# Minibinder swaps against a Janthinobacterium DUF1488 protein

The surface covered by this 94-residue minibinder was a patch made mostly of loops on a DUF1488 domain-containing protein from Janthinobacterium. One loop offered an exposed phenylalanine, while another ran out of a helix and carried an aspartate and two leucines. All structures and binding outcomes here came from computation, and none was measured experimentally.

Target sequence: MPYEILRDSIALEQAGDAIRFHLSVFGVEKTCRITVTALRSLDQGQGGDLLVIFDTHRLRIGQRAFSYLSRDLLVSGVVLRALDF

Starting binder: MARFTLEIKVNKDDSYKKGAADFMIRVLRNRGFKVKSRISKDPKDPNILRIRLEIEKEPSEGETLKEVRDLLKKIVDLFSTKSGLNIELIKEEN

The predicted pose of the binder on its target:
Amino acid sequence: MPYEILRDSIALEQAGDAIRFHLSVFGVEKTCRITVTALRSLDQGQGGDLLVIFDTHRLRIGQRAFSYLSRDLLVSGVVLRALDF
Amino acid sequence: MARFTLEIKVNKDDSYKKGAADFMIRVLRNRGFKVKSRISKDPKDPNILRIRLEIEKEPSEGETLKEVRDLLKKIVDLFSTKSGLNIELIKEEN
Repeated sequence: MPYEILRDSIALEQAGDAIRFHLSVFGVEKTCRITVTALRSLDQGQGGDLLVIFDTHRLRIGQRAFSYLSRDLLVSGVVLRALDF
Repeated sequence: MARFTLEIKVNKDDSYKKGAADFMIRVLRNRGFKVKSRISKDPKDPNILRIRLEIEKEPSEGETLKEVRDLLKKIVDLFSTKSGLNIELIKEEN
């Protein structure tokens, strides 16, 4: 796999509006965020626990973050929003 | 015009590092470097591939030759230290 979500990096942000995670791309770590709105959209509005939703869709989230980083690895960070899915 | 020649050595069976080398080339191209690559076997060790990269970039508006060199070195250092690629700068021309 060219990338990996670092599982011990996954956390709900202090404001509660996103989950932060680190993506390792061939060992290069980049900070990424996925918004609560994007997570709720992935869960189709079922109202589940955000960290459970993240874990359920982890592969799709990682693939999307990787697609942004593969265009420019040197960006400071990636934010995944509902429109990215 | 800045020109560089790099050589990457990777075990022929190490699909991770071969993928990392390919990805580094994509990162370079996304930053405006023109990259041509050639692959050959290492004459001293048949399990090692040598990937020779001929790299060039015309500095963008407002960019110095030093900034081009520093950007190349930053990318090389990232992949060398984080991906474990064995990368050697063979030649630099400006």

At the start, the binder's first helix laid Y16 and A20 against target F26, with F23, V27, N30 and R31 continuing across to target S70 through L74. Its second helix added I75, F79, K82 and S83. Each candidate was compared with the baseline, the best design up to that point.

## F to Y at position 23

Of the starting design and the candidate with F to Y at position 23, the better predicted binder was the starting design. In the first helix, F23 had nestled among target V25, F26, F66, S70 and L73. Tyrosine left the model unsure of the pose, perhaps because its hydroxyl fitted poorly in this largely nonpolar site.

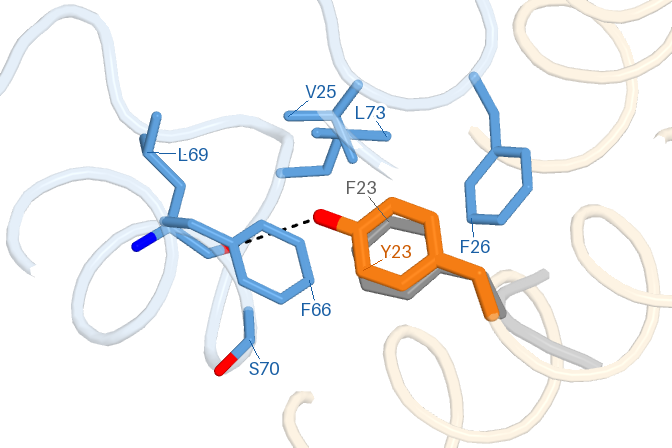
F to Y at position 23 near target F26, F66 and L73, with the old side chain gray, the new one orange and target residues blue. Each close-up shows one of several predicted models, with close polar atoms joined by dashes; the text counts only contacts that most of the models share.

## R to L at position 26

After R to L at binder position 26, predicted affinity was lower. This first-helix arginine had only grazed target S70, yet the leucine candidate had no reliable pose. A purely nonpolar side chain may have suited this spot poorly, and the baseline stayed.

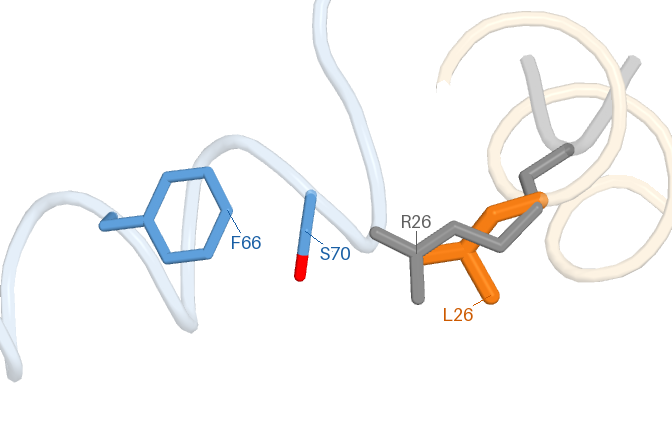
R to L at binder position 26, beside target F66 and S70.

## R to N at position 26

For R to N at binder position 26, the predicted call was enhanced binding. Where arginine had made only glancing contact, asparagine hydrogen-bonded to the backbone of target S70. Its short amide apparently had the right reach, and N26 was carried forward.

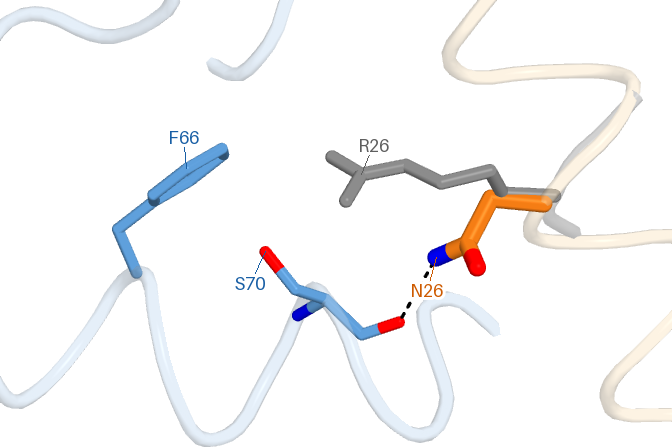
R to N at binder position 26, with target F66 and S70.

## G to I at position 19 and L to Y at position 78

The candidate with G to I at position 19 and L to Y at position 78 was expected to bind far more weakly than the baseline. G19 in the first helix had brushed target F26, and L78 in the second had brushed target V28 and L74. Both swaps added bulk, and no dependable pose emerged, but this candidate alone could not apportion the loss.

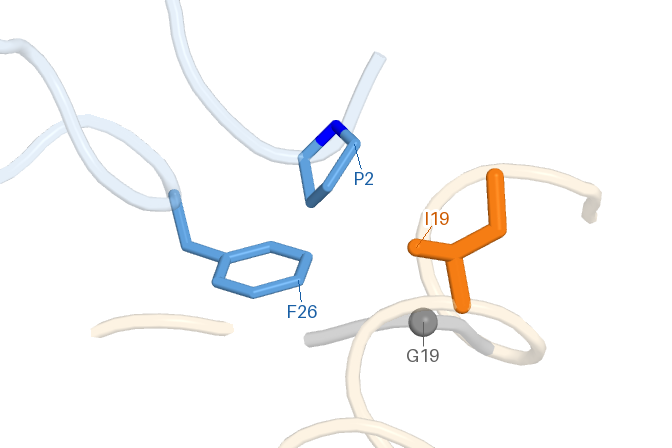
G to I at position 19, near target P2 and F26.

## G to I at position 19

On its own, G to I at position 19 was classified as reducing predicted affinity, again with an uncertain pose. Glycine, lacking a side chain, may have left room for target F26 to approach the helix. The paired swap had fared worse still, suggesting that Y78 carried a cost of its own.

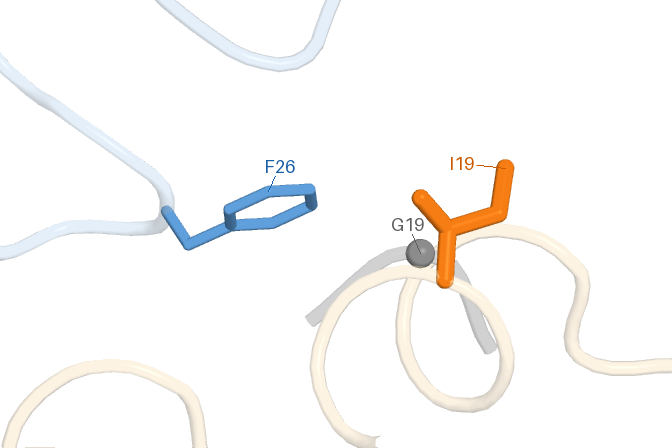
G to I at position 19, next to target F26.

## K to L at position 82

Swapping K to L at position 82 greatly loosened the binder's modelled grip. K82, in the second helix, had lain against target V28, whereas the leucine candidate could not be placed with confidence. Leucine would seem a natural partner for valine, so that contact did not explain the loss.

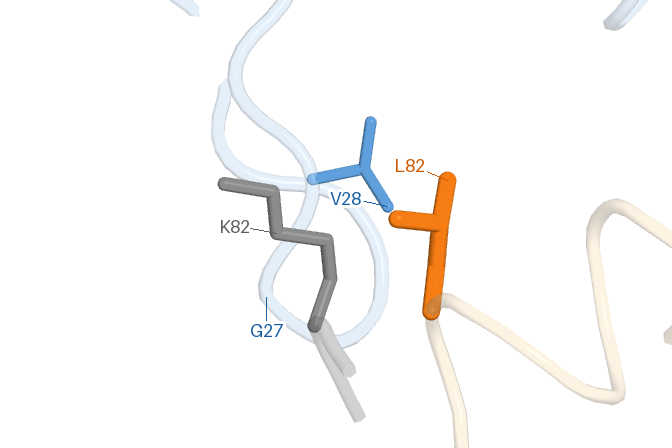
K to L at position 82, with target G27 and V28.

## K to R at position 82

Between the baseline and the candidate with K to R at position 82, neither was clearly the better predicted binder. Arginine rested on target V28 just as lysine had. Both offer a long aliphatic stem and a positive tip, features leucine lacks and this position may have needed. The baseline kept K82.

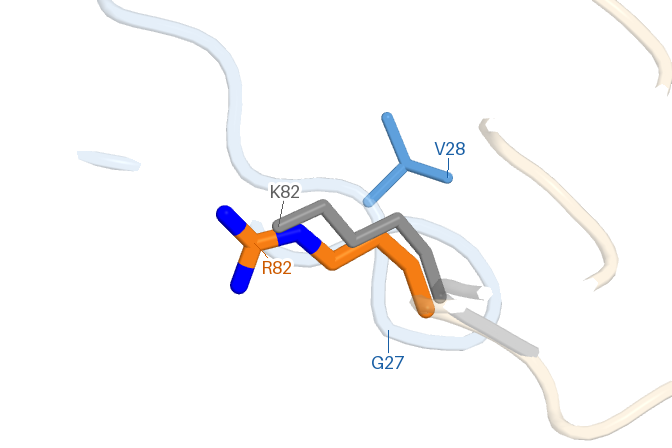
K to R at position 82, alongside target G27 and V28.

## F to V at position 23 and I to T at position 39

With F to V at position 23 and I to T at position 39, computed affinity rose. V23 retained contact with target F26, S70 and L73 but gave up V25 and F66. Position 39, on the binder's second strand, had no lasting contact with the target before or after.

Elsewhere, binder Y16 reached target M1 and binder V27 reached target D72 and L74, while binder N30 lost its hydrogen bond to S70 and its packing against R71. The smaller valine may have let the helix resettle, although neither swap was tested alone. Both entered the baseline.

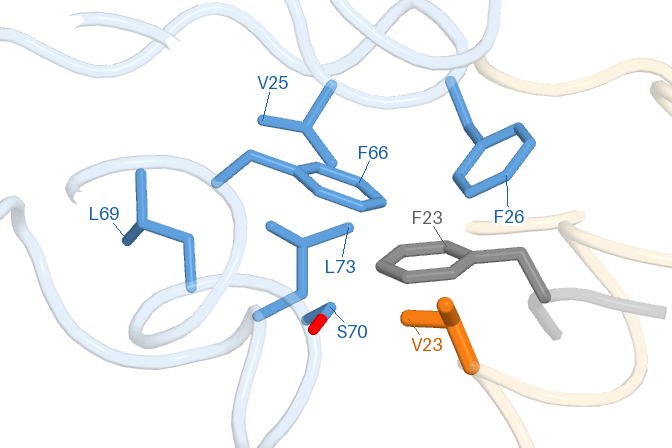
F to V at position 23, among target V25, F26, F66, S70 and L73.

## K to L at position 82, with V23 and T39

On the updated baseline, K to L at position 82 drew a prediction of sharply reduced binding. Lysine had still been resting on target V28, and leucine again yielded no trustworthy pose. The preference for a long, charged residue apparently held in both backgrounds.

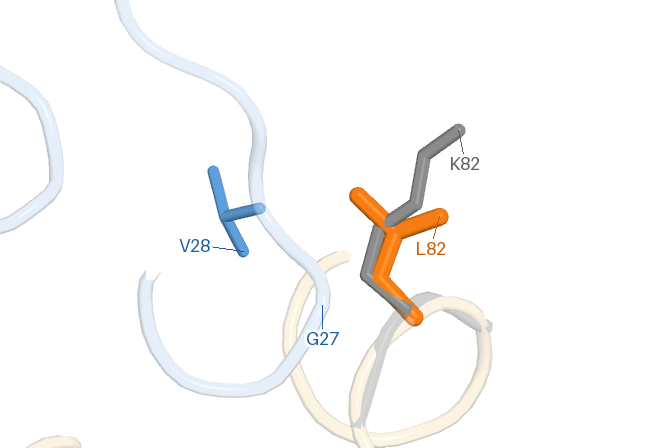
K to L at position 82 near target G27 and V28, with the candidate overlaid on the earlier design's pose.

## V to F at position 23 and N to R at position 26

Reverting V to F at position 23 and N to R at position 26 was expected to weaken binding. F23 regained target V25 and F66, and binder N30 recovered its bond to S70. However, R26 lost asparagine's hydrogen bond to target S70 and its packing on R71, and the added contacts of binder Y16 and V27 disappeared.

Since T39 remained, those added contacts probably depended on the first-helix residues. The two reversions were not separated, and neither was kept.

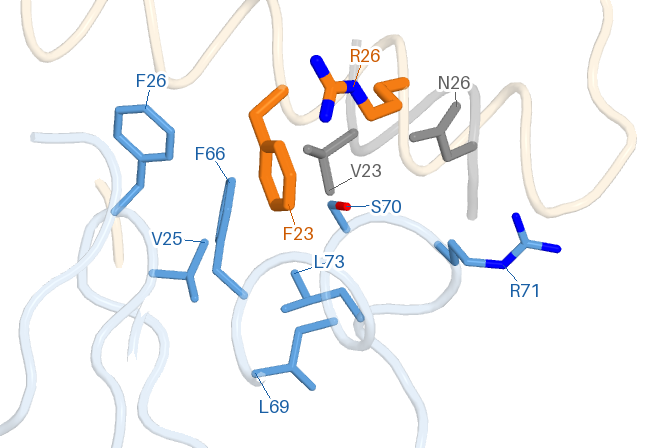
V to F at position 23 and N to R at position 26, with target F26, F66, S70, R71 and L73.

## V to T at position 23 and L to Y at position 78

The pairing of V to T at position 23 and L to Y at position 78 was classed as strongly affinity-reducing in the prediction. V23 had sat against target F26, S70 and L73, and L78 by now packed against target V28. No convincing pose remained. A hydroxyl in a greasy site or a bulky ring beside V28 could each have been responsible.

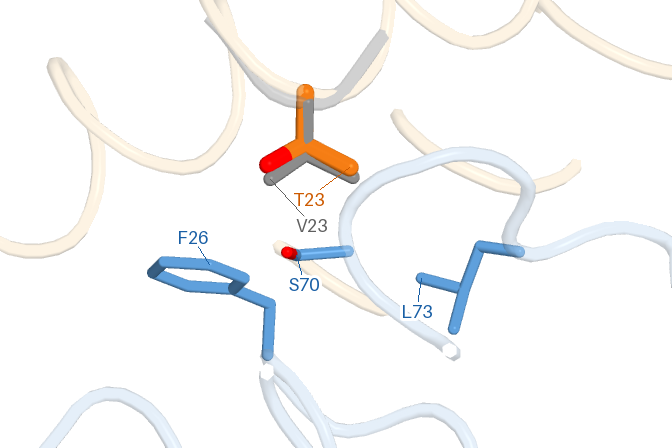
V to T at position 23 near target F26, S70 and L73, with the candidate overlaid on the earlier design's pose.

## G to L at position 19 and L to E at position 71

Together, G to L at position 19 and L to E at position 71 left the predicted grip much looser. G19 had lightly touched target F26, as had second-helix L71 with target L74. The candidate's placement was uncertain. Crowding at position 19 would fit the isoleucine result, but a new charge near a target leucine might also have contributed.

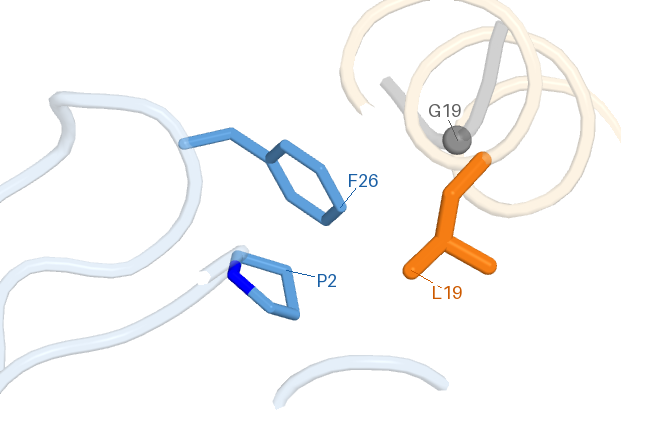
G to L at position 19, close to target P2 and F26.

## N to Q at position 30 and R to Y at position 31

Against the candidate with N to Q at position 30 and R to Y at position 31, the baseline was by far the better predicted binder. In the first helix, N30 had bonded to the backbone of target R71 and touched D72, while R31 had formed a salt bridge with D72 and leaned on L74. The candidate lacked a credible pose. Tyrosine could not supply that charge pairing and glutamine lengthened the amide's reach, but their effects were not isolated.

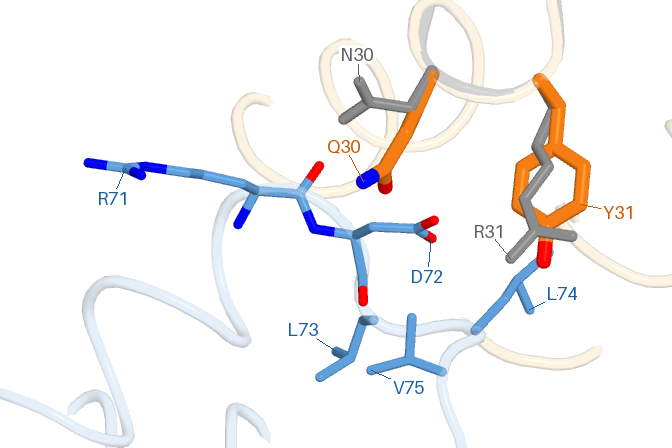
N to Q at position 30 and R to Y at position 31 near target R71, D72 and L74, with the candidate overlaid on the earlier design's pose.

## N to Y at position 26

Following N to Y at binder position 26, modelled affinity was far lower. Asparagine had bonded to the backbone of target S70 and packed against R71, and tyrosine produced no settled pose. Taken with arginine and leucine, this suggested that the site favored a side chain both short and polar.

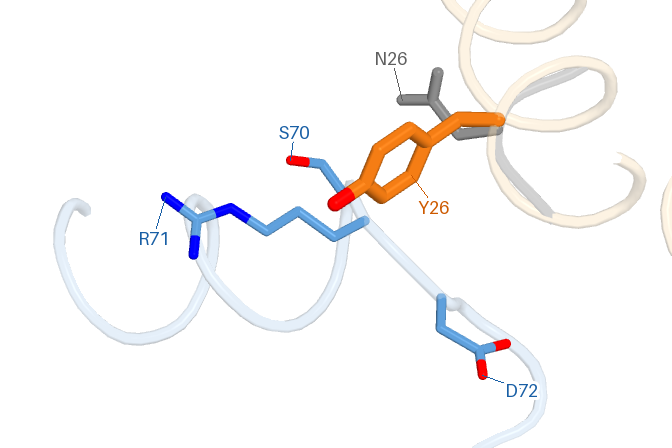
N to Y at binder position 26 near target S70, R71 and D72, with the candidate overlaid on the earlier design's pose.

## Y to F at position 16

For Y to F at position 16, the prediction was reduced binding. In the first helix, Y16 had contacted target M1 and F26 and hydrogen-bonded to the backbone of F26 and G27. Phenylalanine kept only the packing on F26. The hydroxyl seemed to anchor the ring to this loop, and Y16 stayed.

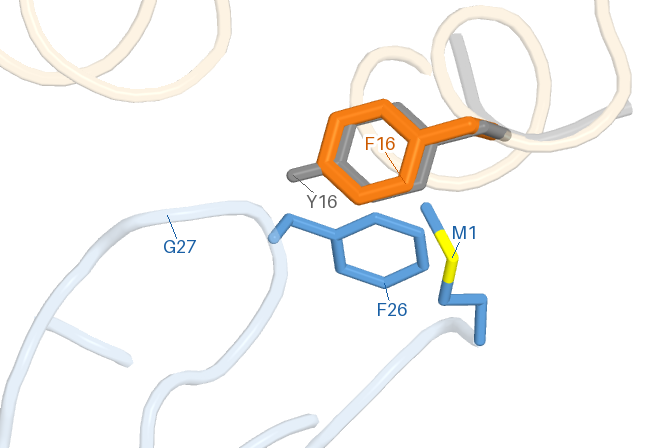
Y to F at position 16, with target M1, F26 and G27.

## V to T at position 27

The candidate with V to T at position 27 was expected to bind far more strongly than the baseline. This first-helix valine had packed against target D72, L73 and L74. Threonine kept the D72 and L74 contacts and hydrogen-bonded to the backbone of L73, probably satisfying an exposed polar group with little change in shape.

The gain came even though binder Y16 lost its bond to target F26 and binder N30 lost its bond to target R71. T27 was kept.

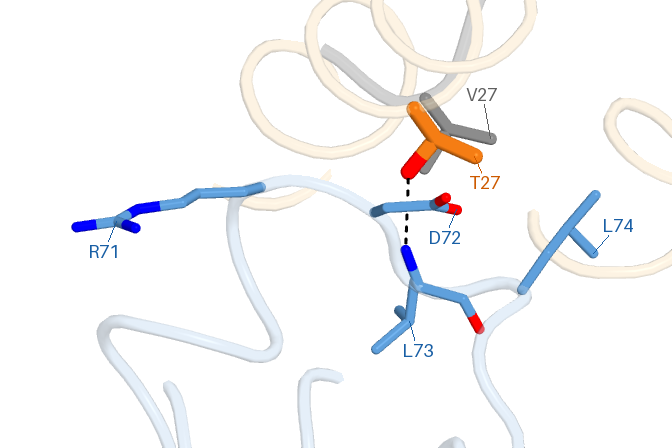
V to T at position 27, against target R71, D72, L73 and L74.

## The final design

The best design carried V23, N26, T27 and T39. It was predicted to bind far better than the starting design, with a confidently modelled interface.

Final binder: MARFTLEIKVNKDDSYKKGAADVMINTLRNRGFKVKSRTSKDPKDPNILRIRLEIEKEPSEGETLKEVRDLLKKIVDLFSTKSGLNIELIKEEN

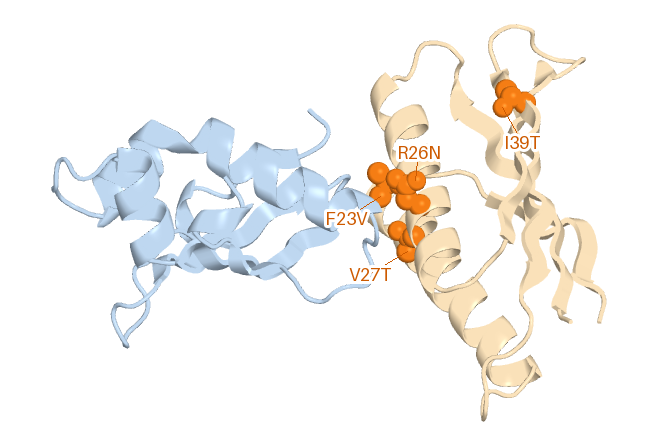
The whole final complex, with the target pale blue, the binder pale orange and side chains that differ from the start as orange spheres.

## What the predictions favored

The predictions favored short polar side chains facing the target's backbone: binder N26 bonded to S70, and binder T27 to L73. Binder Y16 and S83 did likewise at target G27 and F26, and Y16 fared better with its hydroxyl.

Nonpolar packing surrounded these bonds, with binder A20 and V23 on target F26, V23 and F79 on L73, I75 on L74, and L78 on V28. Position 23 did best with valine, though that swap arrived with T39. Binder R31 supplied a positive partner for target D72, and position 82 accepted either lysine or arginine beside target V28.

Swaps to avoid, by these predictions, were bulk at binder position 19, tyrosine at 23, leucine or tyrosine at 26, phenylalanine at 16 and leucine at 82. Threonine at 23, glutamine at 30, tyrosine at 31 or 78 and glutamate at 71 were also suspect, but appeared only in paired swaps.